The target was the All7279 protein from Cyanophyceae.

Target sequence: MHLWGEGCDYLYSNSVLLKPLAWTEPLAKLRDKITAATGYSFRIVIGNQYRSGQDSIGWHADKESSMGIEPAIASISLGSARKFQLKPIGGKPTDFWLEHGSLLVMLPGCQTTHVHQVPKTTKFVTTRINLTFRPHVGGKF

Starting minibinder sequence: MKFTKLATVTPDDGRKGRPYGSENSTGPKLLEIYQFDRDDPEINEIFRLFRRIHREAAKASGFTGGDMTPPFLLQ

Predicted structure:
């Protein structure tokens, strides 16, 4: 997991303080195009790799306090398609198939009412990269 | 690169037969889905760059998907 968004310190898993790298030109261009398309602004991006069908992330919501109240979160999928599941807390999941070139935006309020995951699969899949763009409330507000 | 909006998804609002669009829904909007040109050279270059970075970092770091729940990206 790597972070870009200089000046936007990030407390990962309530235990590890990560200092993001400076925006690269390609990532900043991508951020700005996402903002132009969606109307939401982002200050940090997190990159994750799924190397095979055995790489997964379990049910969770993105709730780090650095994102402020009711964040919008934009997720770009690159490479192999993977199933993404979203469900209301205590409810049943809806499946989405996130192909290369998809942008999924979880709108304000989604992280309060829903959880999401990328389940393991026994299907043959290759590398997926996920770039998750998030707001950041700045240093100490 | 150009994003095309494909869908806006709301929680089950119980009404059908009228396409309200995302702005017409009375319930909160949940997510939006867009697609960009999958052959866009800038996006594909970002993908290849990140694959290379992850490959090199994984050799140095030793973490695999079997040892962690979340995937990881290293510089």
């Amino acid at each position: 997991m790597h972070l870009w968004g200089e000046g936007c310190d990030y407390l990962y898993s309530n235990s590890v303080l990560l200092k993001p790298l400076a925006w690269t030109e390609p990532l900043a261009k991508l951020r700005d195009k996402i903002t132009a398309a969606t109307g939401y602004s982002f200050r940090i991006v997190i990159g994750n790799q799924y190397r095979s069908g055995q790489d997964s992330i379990g049910w969770h919501a993105d709730k780090e306090s650095s994102m402020g109240i009711e964040p919008a979160i934009a997720s770009i999928s690159l490479g192999s398609a993977r199933k993404f599941q979203l469900k209301p807390i205590g409810g049943k999941p809806t499946d989405f198939w996130l192909e290369h070139g998809s942008l999924l935006v979880m709108l304000p309020g989604c992280q309060t009412t829903h959880v999401h995951q990328v389940p393991k699969t026994t299907k043959f899949v290759t590398t997926r990269i996920n770039l998750t763009f998030r707001p950041h409330v700045g240093g100490k507000f | 690169m150009k994003f095309t909006k494909l869908a806006t998804v709301t929680p089950d609002d119980g009404r059908k037969g009228r396409p309200y669009g995302s702005e017409n829904s009375t319930g909160p909007k949940l997510l939006e889905i867009y697609q960009f040109d999958r052959d866009d050279p800038e996006i594909n270059e970002i993908f290849r760059l990140f694959r290379r970075i992850h490959r090199e970092a994984a050799k140095a770091s030793g973490f695999t998907g079997g040892d962690m729940t979340p995937p990881f990206l290293l510089q």

All structures and binding outcomes here are predictions computed from modelled interfaces, not measurements.

The binder with L73A matched its parent, the starting design, in predicted binding. L73, in the binder's third strand, had rested against target M1, whereas alanine only grazed target N48. Elsewhere, binder Y20 picked up a contact with target T94. The leucine seemed to contribute little in this pose, and the substitution was not kept.

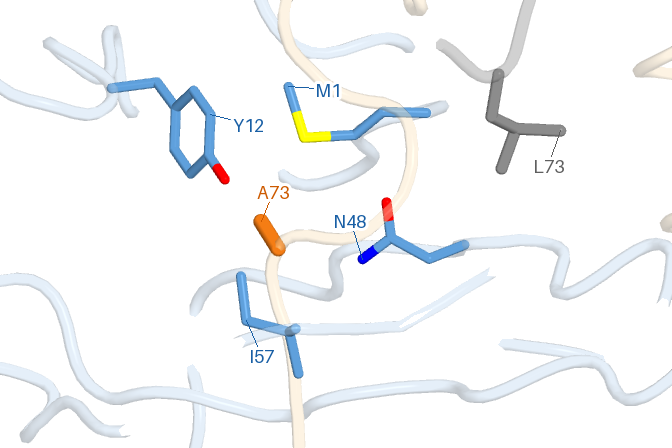
L73A near target M1, Y12, N48 and I57, with the parent overlaid on the new pose, the old side chain gray, the new one orange and target residues blue. Each close-up shows one of several predicted models, with close polar atoms joined by dashes; the text goes by what most predictions agree on, which may be fewer bonds.

After T64Y, predicted affinity held. Neither threonine nor tyrosine made a lasting contact with the target from this binder loop. An aromatic ring can bury a good deal of surface, but here it apparently had nothing to lie against. The parent stayed as it was.

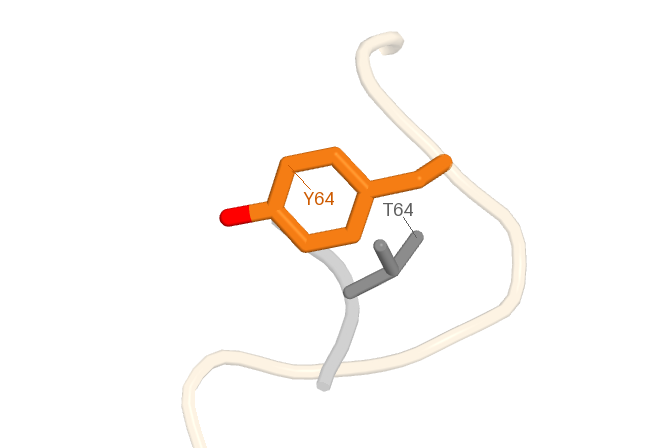
T64Y, with the parent overlaid on the new pose and no target residue near enough to draw.

The next candidate carried G65A: modelled binding held steady versus the parent. The glycine, in the same binder loop, had brushed target R51, and alanine had no stable partner. So light a touch was probably worth little, and G65 was retained.

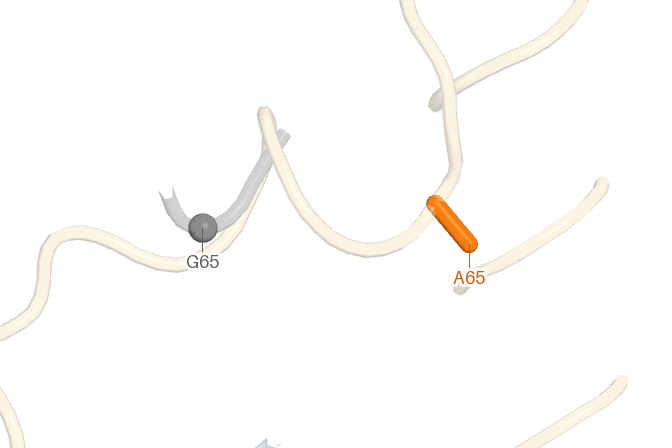
G65A, with the parent superimposed on the new pose and no target residue within drawing range.

With L73K, the binder was expected to bind the target much as before. This third-strand position gave up its packing against target M1 for a glancing contact with target S13. Binder F36 and P71 gained contacts with target S102 and Y12, respectively, while binder L30 lost target L86. Since alanine and lysine were both tolerated, this parent did not appear to need a large hydrophobic residue at position 73. The lysine was not carried forward.

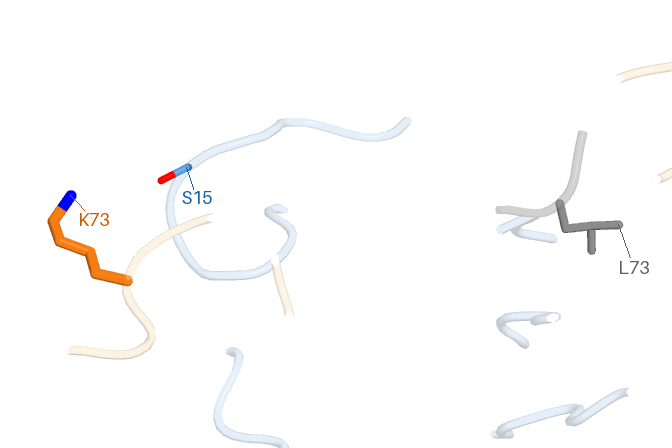
L73K beside target S15, with the parent laid over the new pose.

The binder with L31V was a comparable hit to the parent in the predictions. In the binder's second strand, L31 had lain against target L86 and F96. The shorter, branched valine kept target F96 and exchanged L86 for L104. Binder I33 also reached target L104, and binder P11 met target L86 as binder L30 left it. The hydrophobic packing seemed to be redistributed with no net gain, so L31 stayed.

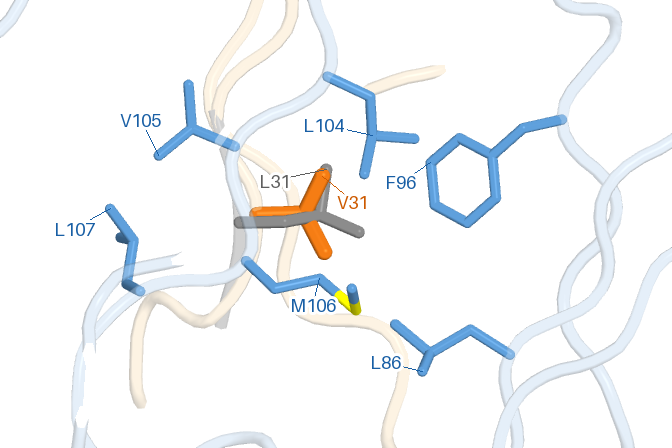
L31V among target L86, F96, L104, V105, M106 and L107.

The candidate with E32A equalled the parent in computed binding. Like the glutamate, alanine at this second-strand position formed a backbone hydrogen bond with target V105 and leaned on target L107. Binder P11 replaced binder L30 against target L86, and binder Q35 lost its packing with target G101. Strands pair through main-chain atoms, which may explain why the acidic side chain was dispensable. The parent was unchanged.

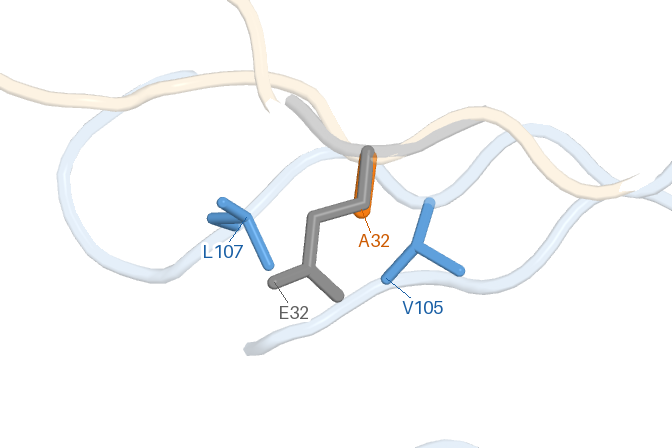
E32A next to target V105 and L107.

Following Q35E, predicted affinity stayed about level. The glutamine, in the binder's second strand, had hydrogen-bonded to the backbone of target H100 and G101. Glutamate, which lacks the amide's hydrogen-bond donor, merely skimmed target G101. Binder L30 also lost target L86, but binder E42 formed a salt bridge with target K33, and binder F36 and F50 met target S102 and Q49, respectively. These gains may have offset the losses. Q35 was retained.

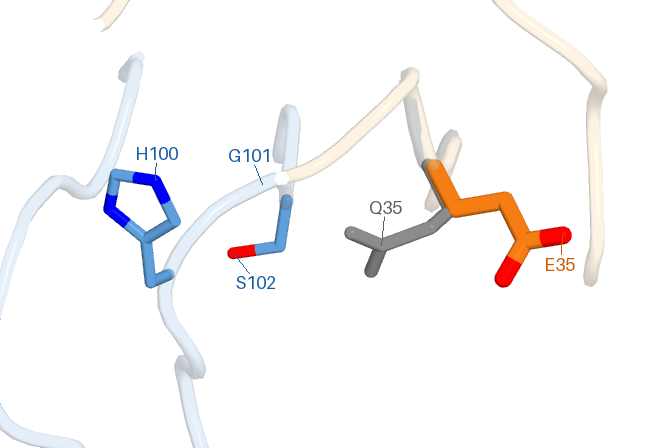
Q35E alongside target H100, G101 and S102.

Next came P71N: computed binding was about even with the parent's. The proline, in the binder's third strand, had made only faint contact with target S56. Asparagine packed against target N48 and hydrogen-bonded to the backbone of target Q49, while binder Y20 reached target T94. The added contacts brought no clear benefit, perhaps because a polar group must give up bonds to water to make them. The substitution was set aside.

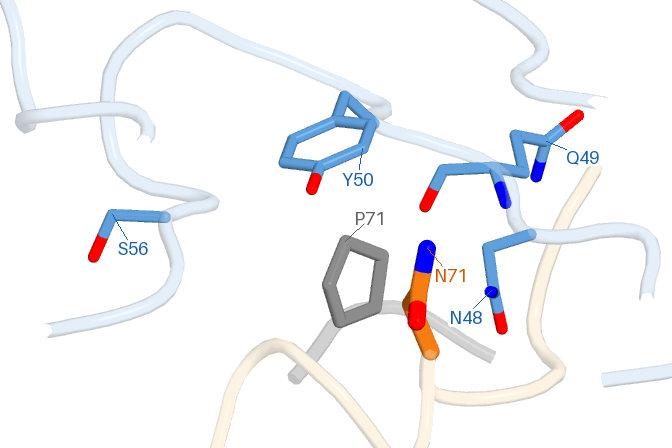
P71N with target N48, Q49, Y50 and S56.

With D67V, the binder was predicted to bind the target more avidly. Neither residue at this loop position held a steady contact with the target, so direct contacts did not explain the result. Elsewhere, binder I33 gained packing with target L104, binder F36 with target L30 and binder E42 with target K29, while binder F3 lost target I76. Replacing a charge with a branched hydrophobic group may have changed how the binder settled. This candidate became the parent.

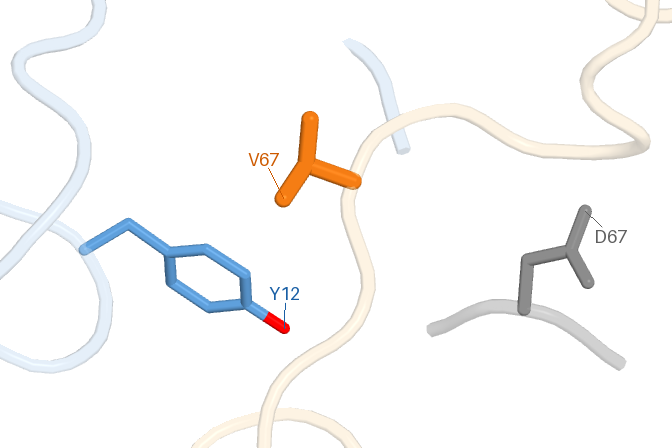
D67V and target Y12, with the preceding parent overlaid on the new pose.

The binder with E32R came out as a predicted hit on a par with the new parent. Reversing the charge preserved the second strand's backbone bond to target V105 and its contact with target L107. Binder P11 and V67 gained target L86 and Y50, while binder I33 and F72 lost target L104 and Y12, respectively. Glutamate, alanine and arginine had now all served at position 32, suggesting that its backbone mattered more than its charge. E32 remained.

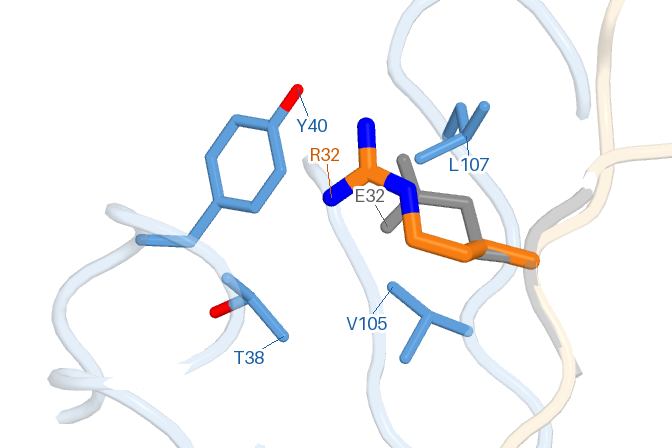
E32R near target T38, Y40, V105 and L107.

The binder with Y34R matched the parent in modelled affinity. The tyrosine, in the second strand, had packed against target T38, L103 and V105. Arginine packed against target A37 and L103 and preserved the hydrogen bonds to the backbones of both. The pose shifted, adding contacts such as binder V67 with target Y50 and removing others such as binder L31 with target L86. Arginine's long aliphatic stem may have partly stood in for the ring. The substitution was not adopted.

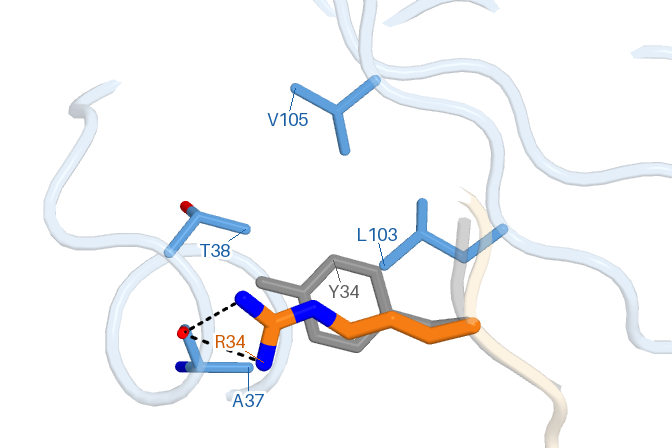
Y34R among target A37, T38, L103 and V105.

As a result of G14I, predicted affinity increased greatly. The glycine, in the binder's first helix, had made no lasting contact with the target. Isoleucine packed against target L86, T94 and F96, and its backbone hydrogen-bonded to target T94. Binder P19 also reached target T94 and binder F50 met target N48, although binder F47 and F72 lost target H100 and Y12, respectively. The likeliest explanation was that a branched hydrophobic side chain covered a largely nonpolar patch that glycine could not reach. G14I joined D67V in the parent.

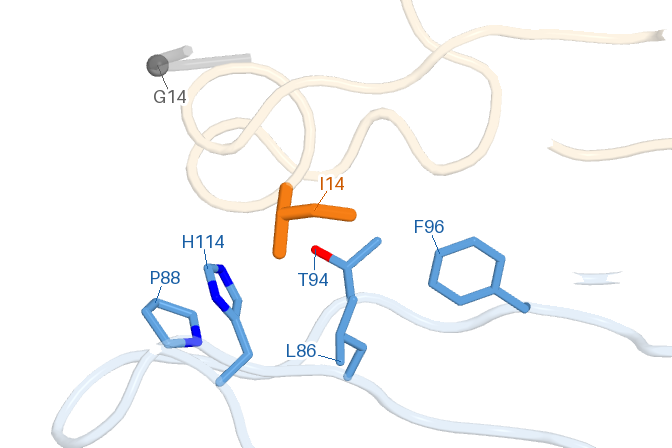
G14I with target L86, P88, T94, F96 and H114, the preceding parent superimposed on the new pose.

The following candidate carried L30W: modelled binding deteriorated sharply versus the parent. Binder L30, in the second strand, had paired with the backbone of target L107 and rested against target C110 and H114. Tryptophan kept all of this and added target G109. However, binder I14 lost its packing against target T94 and F96, and binder I33 lost target L104. The bulky indole may have pushed these neighbours off the hydrophobic patch, a cost that gains such as binder F3 against target I76 apparently could not repay. The leucine was kept.

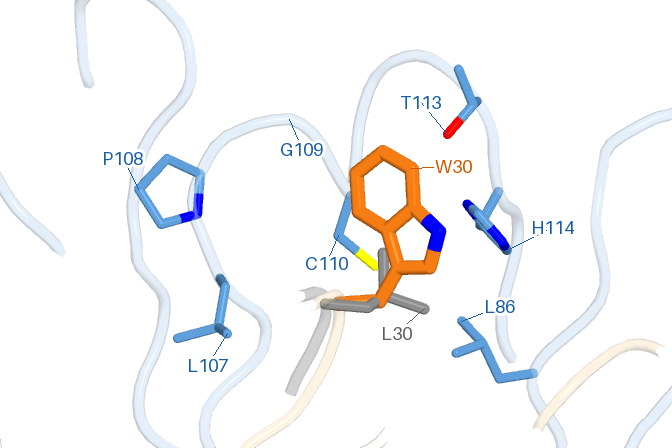
L30W amid target L86, L107, P108, G109, C110, T113 and H114.

With K29P, the binder was expected to bind the target less avidly. Both lysine and proline, in the loop just before the binder's second strand, only grazed target L107, so the contacts offered no explanation. Proline restricts the backbone and lacks an amide hydrogen, which may have suited the entry to the strand poorly. The parent kept its lysine.

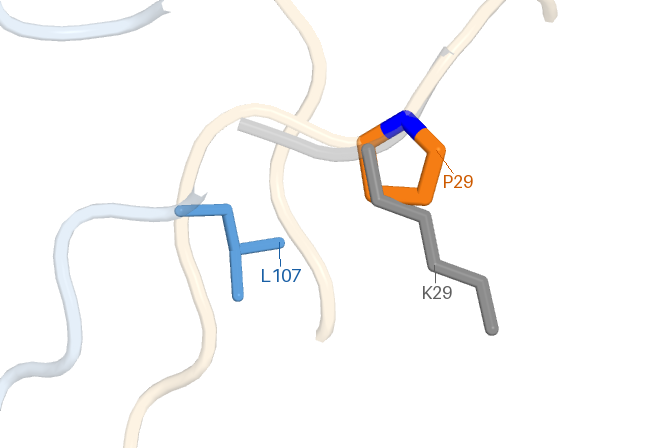
K29P beside target L107.

The binder with P71L was computed to be a similar hit to the parent. In this parent, the backbone of third-strand P71 had hydrogen-bonded to target Y12. With leucine the pose moved, and the residue paired with the backbone of target L21 and lay against target I46. New contacts included binder F47 with target H100, but binder F50 left target W4 and N48, and binder H54 lost its hydrogen bond to target Q49. One arrangement seemed to have been traded for another of similar worth, and P71 stayed.

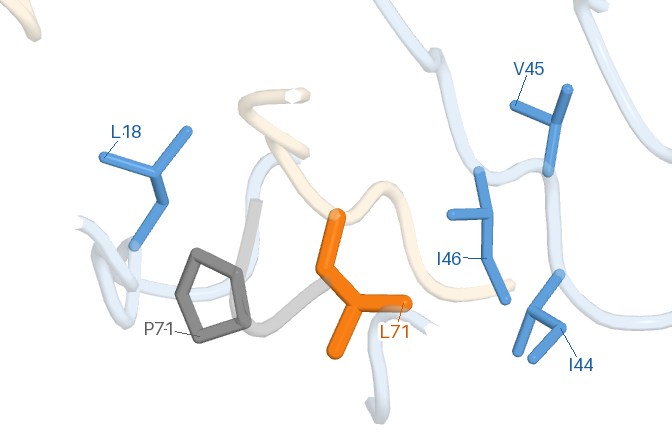
P71L near target L18, I44, V45 and I46, with the parent laid over the new pose.

The candidate with M68L kept pace with the parent in predicted binding. The methionine, in the binder's third strand, had lightly touched target D55, and leucine made an equally marginal contact with target M1. Neither hydrophobic side chain appeared to bury much target surface, and the substitution was dropped.

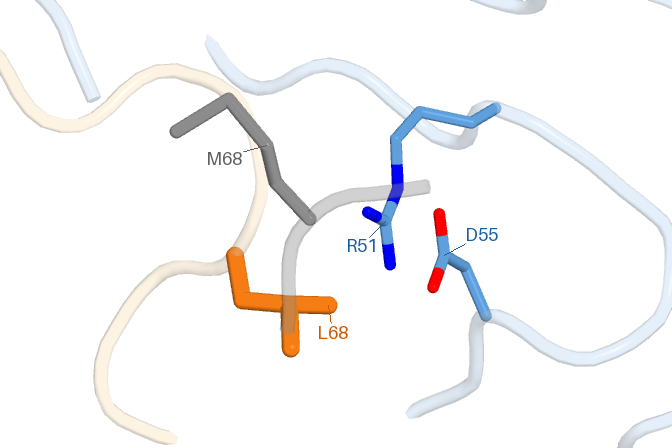
M68L with target R51 and D55, the parent overlaid on the new pose.

As a result of M1W, computed affinity decreased. At the binder's N terminus, methionine and tryptophan both lay against K29, L30 and K33 of a target helix, but with tryptophan, binder E42 lost its packing against target K29. A flexible methionine may have fitted this helical surface better than a broad, rigid ring, though the small change in contacts left the cause uncertain. The methionine was retained.

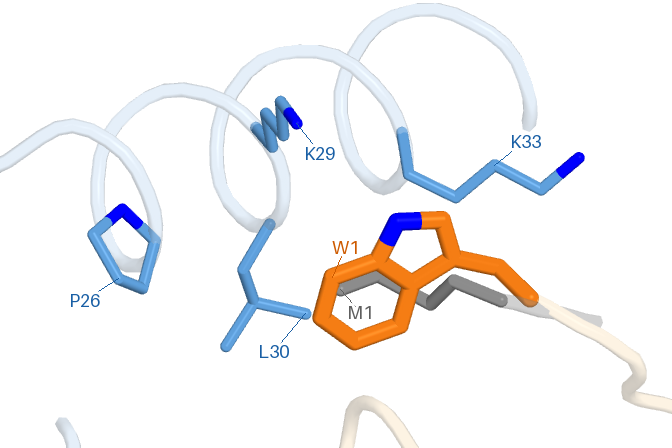
M1W against target P26, K29, L30 and K33.

Then came F47S: predicted binding weakened relative to the parent. From the binder's second helix, F47 had packed against target L78, G79 and I129, whereas serine scarcely reached L78 and I129. Binder F36 gained target L78 and S102 but lost target L30, and binder Q35 lost a hydrogen bond to target S102. A small polar side chain probably left this hydrophobic surface poorly covered despite the rearrangement. F47 stayed in the parent.

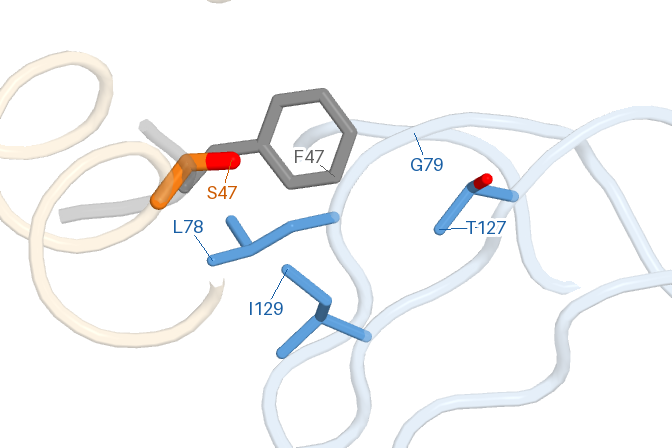
F47S facing target L78, G79, T127 and I129.

With P70L, the binder was predicted to hold the target more tightly. The proline, in the binder's third strand, had lacked a stable target contact, while leucine formed a backbone-to-backbone hydrogen bond with target G47. The pose shifted, bringing binder L49 and F50 against target W23 and binder Y34 against target A37. Binder F50 left target W4 and G47, and binder E42 no longer packed against target K29. Replacing proline restores an amide hydrogen and frees the backbone, so the gain plausibly owed more to strand pairing than to the leucine side chain. P70L was carried forward.

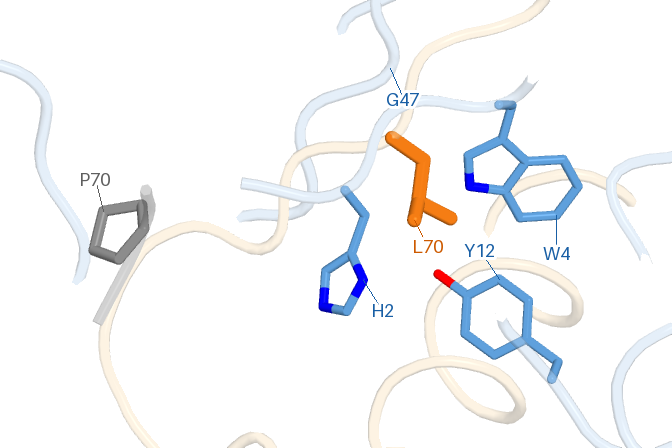
P70L with target H2, W4, Y12 and G47, the preceding parent superimposed on the new pose.

The best design of the series combined G14I, D67V and P70L. It ranked far above the starting design in predicted binding, and its interface was modelled with confidence.

Final sequence: MKFTKLATVTPDDIRKGRPYGSENSTGPKLLEIYQFDRDDPEINEIFRLFRRIHREAAKASGFTGGVMTLPFLLQ

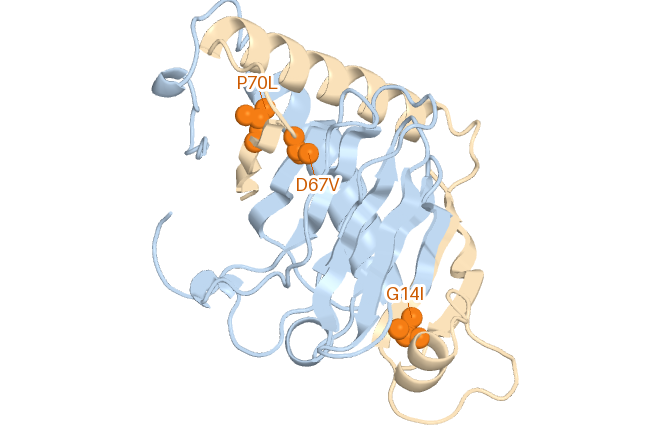
The whole final complex, with the target pale blue, the binder pale orange and the side chains of binder I14, V67 and L70 as orange spheres.

Overall, the predictions favored a binder that paired two strands with the target and covered the hydrophobic surfaces beside them. In the final model, binder L30, E32, Y34 and F36 bonded through their backbones to target L107, V105, L103 and G101, respectively. Binder M68, L70, F72 and L74 did the same with target Q49, G47, V45 and R43. Leucine was preferred to proline at binder position 70, and valine to aspartate at position 67, which ultimately lay against target residues including Y50 and I57.

Among side chains, the predictions favored a branched hydrophobic residue at binder position 14 to cover target L86, T94 and F96, and a large nonpolar one such as phenylalanine at position 47 for target L78, G79 and I129. Medium-sized hydrophobic residues suited binder positions 1 and 30. The substitutions tried at binder positions 31, 32, 34, 35, 64, 65, 68, 71 and 73 made little difference, although all were assessed before the shift in pose that came with P70L. The choices to avoid, by these predictions, were tryptophan at binder position 30 or 1, proline at 29 or 70, glycine at 14 and a small polar residue at 47.